Interviewer: What is the target, and where does the binder sit?

Designer: It is a bacterial BPL/LPL catalytic domain-containing protein. The binder, a nanobody, covers a patch of loops, helix and strand where arginines lie among nonpolar side chains. All structures and binding outcomes here are computed predictions, not measurements.

Interviewer: The target sequence is: MTDKLMSSSLKWRVIRDGPRTGPDNMALDHALAVCFRESRGVLRLYSWMEATVSLGRNEPARSLYDRSSAVEQEIEFVRRPTGGRAVLHSNEVTYAIVVPIRALGGPRASYIEINRGLAEGLSSIGAAVTVTDHGEVLSPDAGACFGVPAPGEIMVGEKKLVGSAQLRVGGALLQHGSIIIDGDQSVLNRLTGNLHDVVHPATLRSVLGVVHQDEVVFGIIEGLQHVLGGFWEEGQYLSEEREEADRLERHRYSQEEWTWRR

The starting nanobody, numbered sequentially rather than by an antibody scheme, is: QVQLVESGGGLVQAGGSLRLSCAASRSDYSISSFGWYRQAPGKQRELVADIYDDGDAYYADSVKGRFTIARDNAKNTAYLQMNSLKPEDTAVYYCNAWDVDGIDEDLWGQGTQVTVSS

Computed backbone of the complex, before any changes:
Amino acid sequence: MTDKLMSSSLKWRVIRDGPRTGPDNMALDHALAVCFRESRGVLRLYSWMEATVSLGRNEPARSLYDRSSAVEQEIEFVRRPTGGRAVLHSNEVTYAIVVPIRALGGPRASYIEINRGLAEGLSSIGAAVTVTDHGEVLSPDAGACFGVPAPGEIMVGEKKLVGSAQLRVGGALLQHGSIIIDGDQSVLNRLTGNLHDVVHPATLRSVLGVVHQDEVVFGIIEGLQHVLGGFWEEGQYLSEEREEADRLERHRYSQEEWTWRR
Amino acid sequence: QVQLVESGGGLVQAGGSLRLSCAASRSDYSISSFGWYRQAPGKQRELVADIYDDGDAYYADSVKGRFTIARDNAKNTAYLQMNSLKPEDTAVYYCNAWDVDGIDEDLWGQGTQVTVSS
């Protein structure tokens, strides 16, 4: 009787959503966490109406971006509730998972288990991914303590395919991320005058050639269901989730003061 | 850079106690959770206990009732009180800091040896 029993008792709601604006997407992800329910999980799968740079919650960005160039290229901005660095959202499948904070064994274990589910789903559609493994024997270097790559990173060769971030919201854990179908992140360099090192992530197109978004979506659902267990069914937003998302969108995620606060 | 410094390990007889400490090198750094992991030779690193910044704590079944995790948020320090130690508690103990709100890093200490003699 362990963490496996807790996760296998969750009732999951899968929301397959269409493209939305950046502020809507961030508000919905955040609202799902605010409105979480015990013994319940939510998987939201979505995309972006416009090419959008999402900024990490505390990431410096004010006066660093050529915003007139971004307007000319039809690139929007939003600041996420989660940390990390800027990511361009364009041709991708985006996921969000909300669970009770202990359902998957805490934040670190949840990161590992969710990423295992994502990786299993991607492998099932033919993407030859590897997962960074920190769950077996580790040999920490002698000398100074330093950060290691997050466990469970989903790789194609030496390139990340999925970029993910977490946030604790009360008793809930939010994890969301970008599964890249095609494109690159070089626009971030152009908009900032090369302040970022260009890191070209892997893409599903580079591994699979022809990629159908629905196959990615269904593969991800199947992989997560297999690894995380529980009872899974399609559903929609609850009325309180929509109301909270509307409030968060108006008062935070559409506000310039939030997006450019740093 | 933030570093985690463990202390308090050592050799102790079965039935004895040890108190481990893990201090972050900066007190202005926000840490969402501290965890204590242990790794015996040839085994995978396993979670022993973790604690959120609000004091919510989890314990592995093998240590429940014998170990207590605590944290001092003002000092960015976590503690593991280990009572009624058994030979099977022998391992290198690692402190982990997991910052879900900030940097993309999974922070680990260098480890401290705990040896429980029969």

Each trial changes the best design so far, the incumbent. In the binder's CDR3 loop, Asp101 forms a salt bridge with target Arg57. Does D101F raise, lower or preserve binding?

Designer: It lowers predicted binding sharply, and no reliable pose emerges. A bulky, uncharged ring probably suits this polar spot poorly.

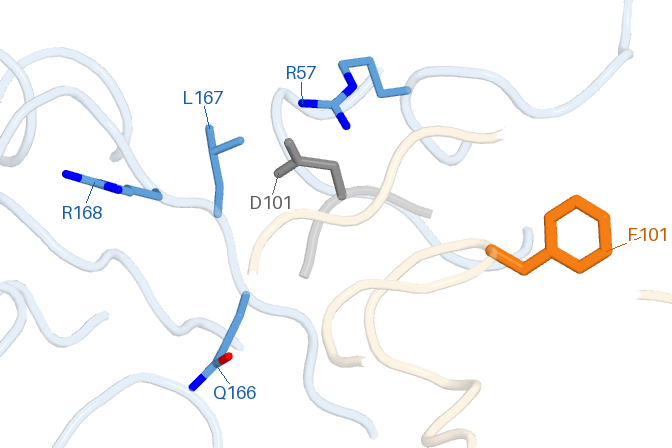
D101F laid onto the earlier pose, with the old side chain gray, the new one orange, and target Arg57, Gln166, Leu167 and Arg168 blue. Each close-up shows one of several predicted models, with close polar atoms joined by dashes; the discussion ignores those that don't recur across predictions.

Interviewer: Binder Asp54, in CDR2, pairs with target Arg168. In CDR3, Val100 touches target Pro107, Gln166 and Leu167, while Asp106 pairs with target Arg108 and meets Val148 and Pro151. Is binding better with D54I+V100M+D106F?

Designer: No, it is predicted to be worse, and the placement is uncertain. Removing two acidic partners for arginines may be responsible, but no change is isolated.

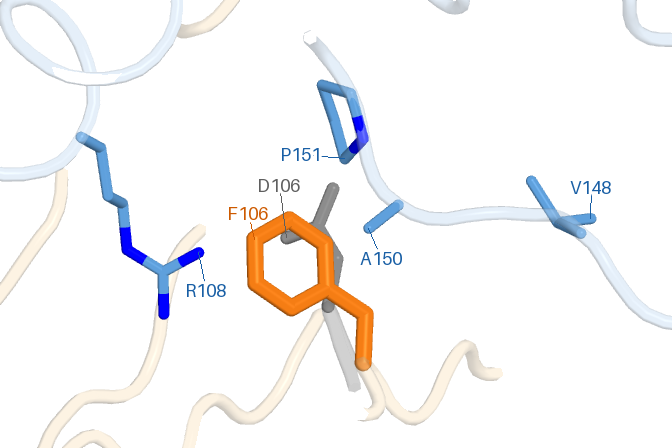
D106F with target Arg108, Val148, Ala150 and Pro151.

Interviewer: I only have budget for improvements. Binder Gly102, in CDR3, grazes target Gly83 and Gly84. Does G102D qualify?

Designer: It qualifies; predicted binding goes up, and this becomes the incumbent. The aspartate finds no lasting partner, and binder Val100 loses target Leu167, so the contacts don't explain the gain.

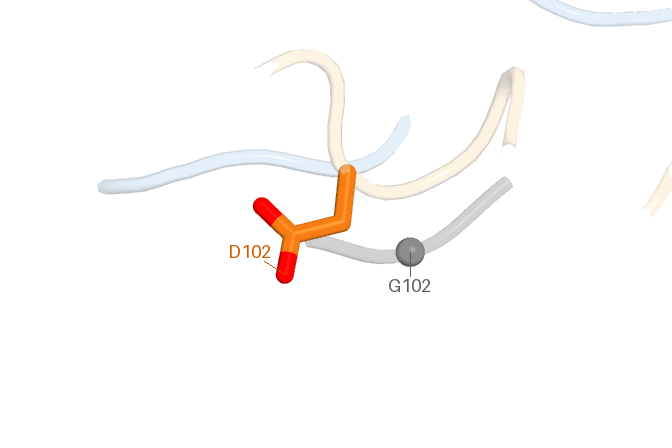
G102D, with no target residue near enough to be drawn.

Interviewer: Binder Tyr52, in CDR2, lies against target Ile101, Arg102, Pro107 and Arg168, hydrogen-bonding to Arg102. In CDR3, Trp98 touches target Pro107, Arg108, Tyr111 and Pro151 and hydrogen-bonds to Gln166; binder Ile103 also meets that tyrosine. Is complex formation favoured or disfavoured by Y52F+W98F+I103L?

Designer: Strongly disfavoured, in the prediction. Binder Phe52 keeps the packing without the hydrogen bond, and Leu103 touches target Tyr111, Ala165 and Gln166. Binder Phe98 retains only target Pro107, and binder Asp106 loses target Val148 and Pro151. The smaller ring at 98 is my main suspect.

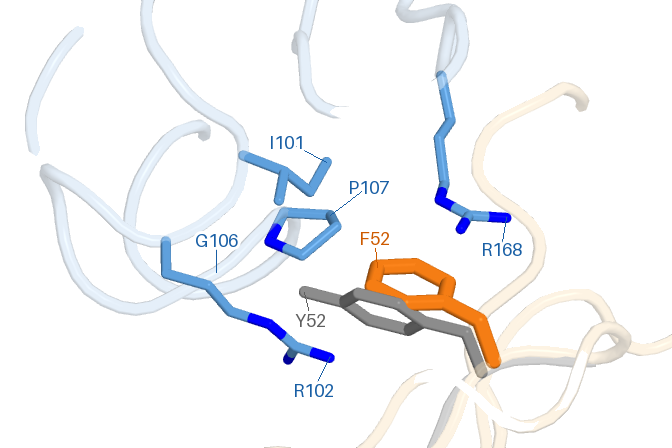
Y52F with target Ile101, Arg102, Pro107 and Arg168.

Interviewer: Binder Tyr58, in CDR2, rests on target Arg102. Does Y58E reduce affinity?

Designer: No, predicted affinity stays about as it is. Glutamate keeps that contact and adds a salt bridge, perhaps worth little because binder Asp50 and Asp56 already pair with that arginine. The incumbent stands.

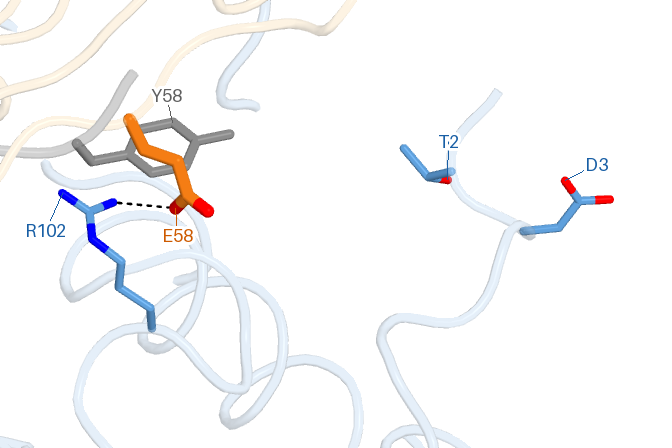
Y58E with target Thr2, Asp3 and Arg102.

Interviewer: Binder Asp50, in CDR2, and Asp106 form salt bridges with target Arg102 and Arg108 respectively. Does D50Y+D106F raise, lower or preserve binding?

Designer: It greatly lowers modelled binding. The nanobody docks differently, its Tyr50 against target Val169 and Gly170 and its Phe106 against target Arg168. The lost charge pairs plausibly help set the original orientation.

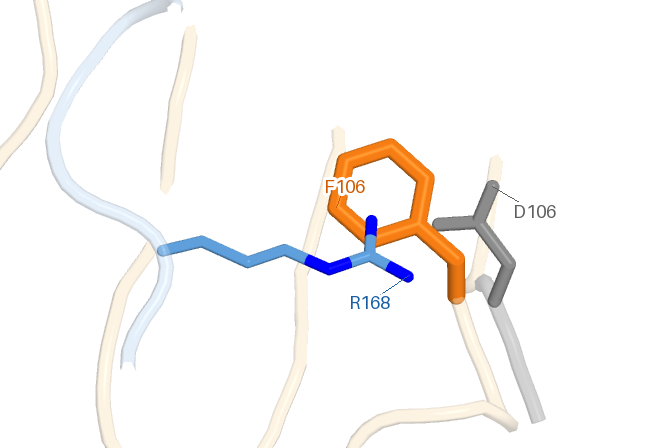
D106F with target Arg168, the old binder laid onto the new pose.

Interviewer: Binder Trp98 spans target Pro107, Arg108, Tyr111, Pro151 and Gln166. Is binding better with W98Y alone?

Designer: No, it is predicted to be far worse, with no dependable pose. An aromatic ring is apparently not enough; the site seems to need tryptophan's broad surface, and perhaps its ring NH.

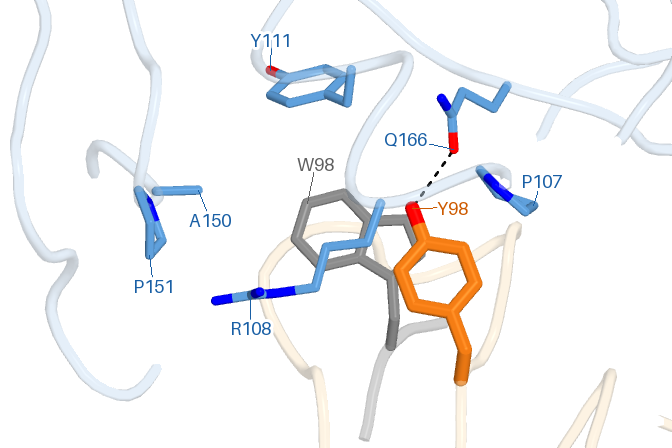
W98Y with target Pro107, Arg108, Tyr111, Pro151 and Gln166.

Interviewer: Y52F+W98D replaces that same tryptophan and the binder tyrosine that hydrogen-bonds to target Arg102. Does it qualify for my budget?

Designer: It doesn't; predicted binding falls steeply, and the binder cannot be placed with confidence. A small, charged aspartate probably leaves the tryptophan's site unfilled.

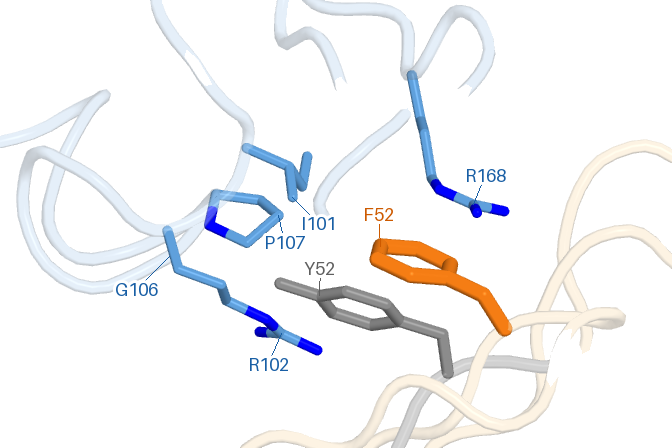
Y52F with target Ile101, Arg102, Pro107 and Arg168.

Interviewer: Binder Glu105, in CDR3, brushes target Gly147, Val148 and Ala150, and binder Tyr52 still bonds to target Arg102. Does Y52F+E105F favour or disfavour complex formation?

Designer: It strongly favours it in the prediction, and both changes join G102D in the incumbent. Binder Phe52 keeps the packing without the hydrogen bond, while Phe105 has no stable contact. Elsewhere, binder Val100 regains target Leu167, binder Asp53 loses its salt bridge to target Arg168, and binder Asp104 nears the like-charged target Glu153. These mixed shifts don't explain so large a gain, and neither change can take sole credit.

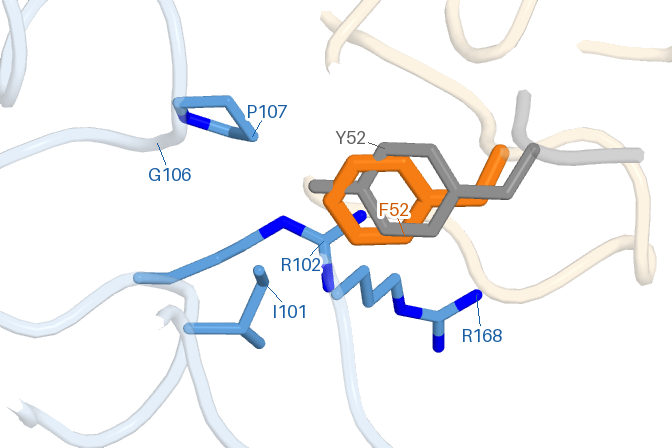
Y52F with target Ile101, Arg102, Pro107 and Arg168.

Interviewer: Binder Asp50 pairs with target Arg102. Does D50E reduce affinity?

Designer: No, expected affinity is about level, so aspartate stays. The longer acid keeps the salt bridge. Binder Phe52 and Asp56 lose target Arg102, while binder Asp53 and Asp101 gain target Arg168 and Gly84 respectively, possibly an even trade.

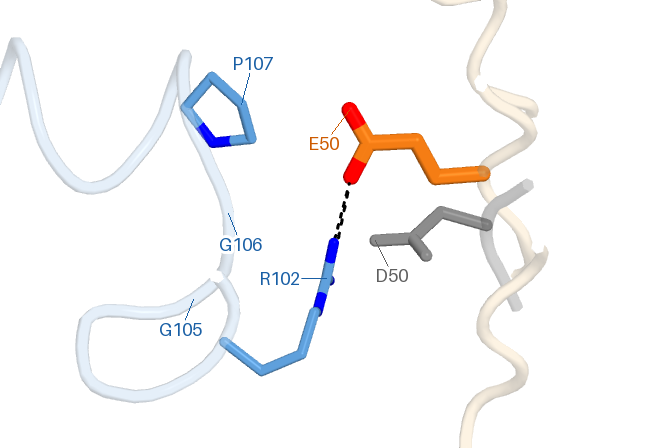
D50E with target Arg102, Gly105, Gly106 and Pro107.

Interviewer: Binder Ser33 in CDR1 and Asp99 in CDR3 have no regular partners, and binder Asp104 sits near target Glu153. Does S33L+D99R+D104P raise, lower or preserve binding?

Designer: It raises predicted binding, and all three carry forward. In a shifted pose, binder Leu33 meets target Pro107, binder Arg99 skims target Pro140, and binder Pro104 has no lasting contact. Binder Asp101 swaps its salt bridge with target Arg57 for a backbone hydrogen bond. Added nonpolar packing and relief of charge repulsion could both contribute.

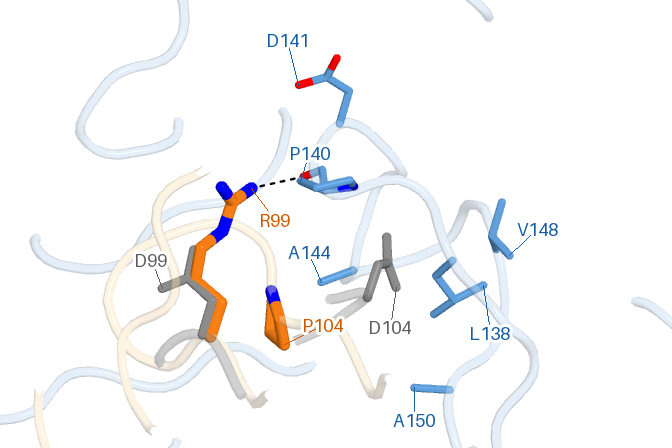
D104P and D99R with target Leu138, Pro140, Asp141, Ala144, Val148 and Ala150.

Interviewer: Binder Leu33 now touches target Pro107, and binder Asp50 still pairs with target Arg102. Is binding better with L33F+D50R?

Designer: No, it is computed to be much worse, without a trustworthy pose. Arginine facing arginine probably repels, though the larger ring at 33 may also crowd the interface.

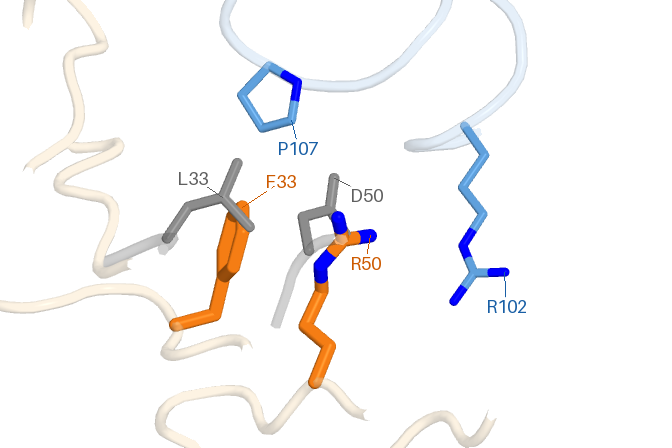
L33F and D50R with target Arg102 and Pro107.

Interviewer: Binder Tyr29, in CDR1, lies on target Pro140; binder Asp56, in CDR2, bridges target Arg102 and Arg168. Does Y29I+D56R earn a place in my budget?

Designer: It doesn't; predicted binding is flat. The pose shifts, binder Ile29 has no firm contact, and binder Arg56 hydrogen-bonds to the backbone of target Gly170 while approaching Arg168. Binder Asp53 regains its bridge to that arginine, which may offset the repulsion.

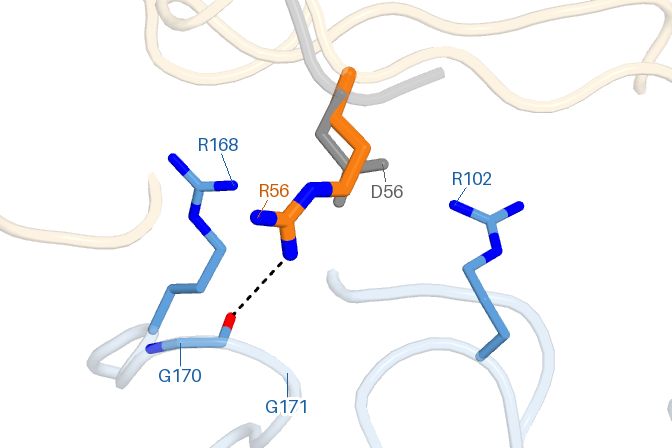
D56R with target Arg102, Arg168, Gly170 and Gly171.

Interviewer: In the incumbent, binder Tyr58 touches target Arg102 and hydrogen-bonds to Asp3, and binder Phe105 now lies against target Leu138 and Pro140. Is complex formation favoured or disfavoured by Y58T+F105Y?

Designer: Neither; it is predicted to be essentially unaffected, and the incumbent holds. Binder Thr58 keeps only target Arg102, and binder Tyr105 has no settled partner. The lost contacts seem peripheral.

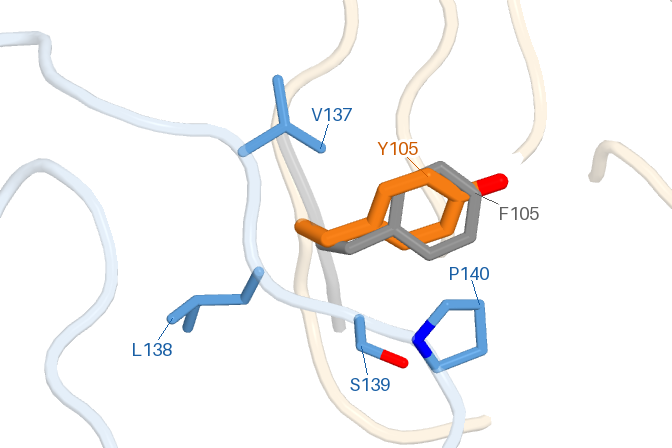
F105Y with target Val137, Leu138, Ser139 and Pro140.

Interviewer: Binder Leu33 and Val100 share target Pro107, and the valine also touches target Gln166, Leu167 and Arg168. Does L33Q+V100R reduce affinity?

Designer: Yes, predicted affinity drops a long way. In a different pose, binder Gln33 hydrogen-bonds to the backbone of target Arg168, and binder Arg100 finds no stable partner. Polar replacements probably spoil the packing around the proline, and positive charge may be unwelcome there.

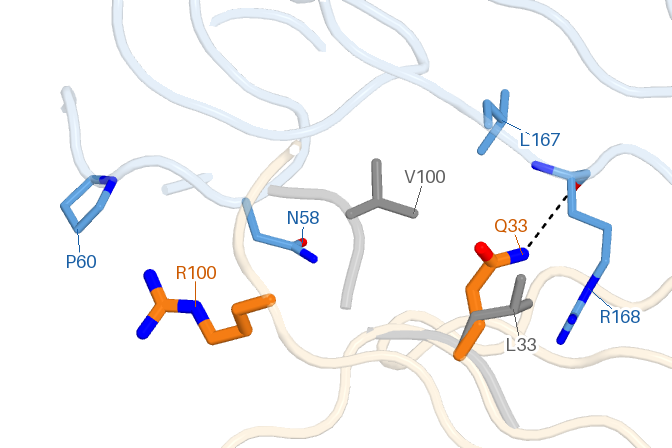
V100R and L33Q with target Asn58, Pro60, Leu167 and Arg168, the old binder laid onto the new pose.

Interviewer: Binder Trp98 contacts target Pro107, Arg108, Tyr111 and Gln166, binder Arg99 skims target Pro140, and binder Asp101 meets target Arg57, Leu167 and Arg168. Does W98M+R99M+D101W raise, lower or preserve binding?

Designer: It lowers predicted binding severely. The pose shifts, with binder Met98 keeping only target Pro107 and binder Met99 holding nothing. Binder Trp101 lies on target Pro107, Leu167 and Arg168, while binder Val100 loses target Pro107 and Gln166. The new tryptophan apparently cannot stand in for the old.

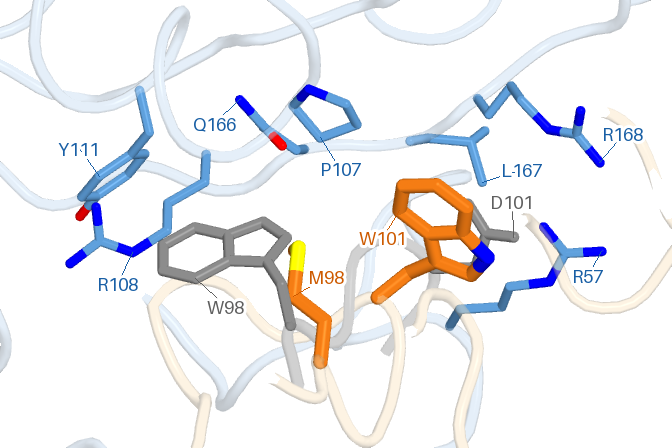
D101W and W98M with target Arg57, Pro107, Arg108, Tyr111, Gln166, Leu167 and Arg168.

Interviewer: Binder Leu107, in CDR3, touches target Val137. Is binding better with L107F?

Designer: No, it is predicted to be about the same, so leucine stays. The ring makes no consistent contact, and binder Asp56 loses its salt bridge to target Arg102, suggesting neither interaction is decisive.

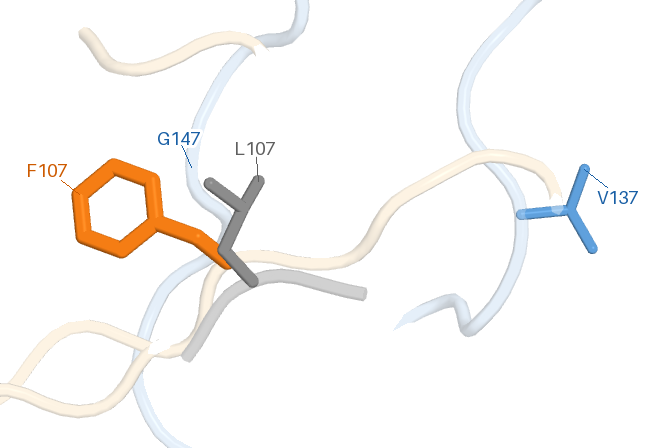
L107F with target Val137 and Gly147.

Interviewer: Which design is best overall?

Designer: The one carrying S33L+Y52F+D99R+G102D+D104P+E105F. It is predicted to bind far better than the start, with a confidently modelled interface. Its sequence is: QVQLVESGGGLVQAGGSLRLSCAASRSDYSISLFGWYRQAPGKQRELVADIFDDGDAYYADSVKGRFTIARDNAKNTAYLQMNSLKPEDTAVYYCNAWRVDDIPFDLWGQGTQVTVSS

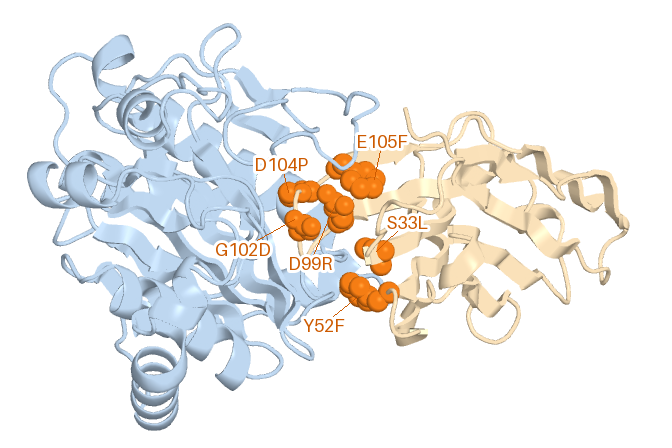
The whole final complex, target pale blue and binder pale orange, with side chains that differ from the start as orange spheres.

Interviewer: What does this target want from a binder?

Designer: The predictions favour a nonpolar cluster around target Pro107, made of binder Trp98, Val100, Phe52 and Leu33. The tryptophan has the clearest support, since even tyrosine fares badly there.

Around that cluster, they favour binder acids facing target arginines: aspartate or glutamate at 50 for Arg102, Asp101 near Arg57, and probably Asp106 for Arg108 and Asp54 for Arg168, though those two are only changed in combinations. Binder positions 29, 56, 58, 105 and 107 tolerate the alternatives tried, and an extra salt bridge need not help.

The predictions argue against shrinking binder Trp98, putting an aromatic ring at 101 and, judging from combined changes, putting rings at 50 or 106 or arginine at 50 or 100.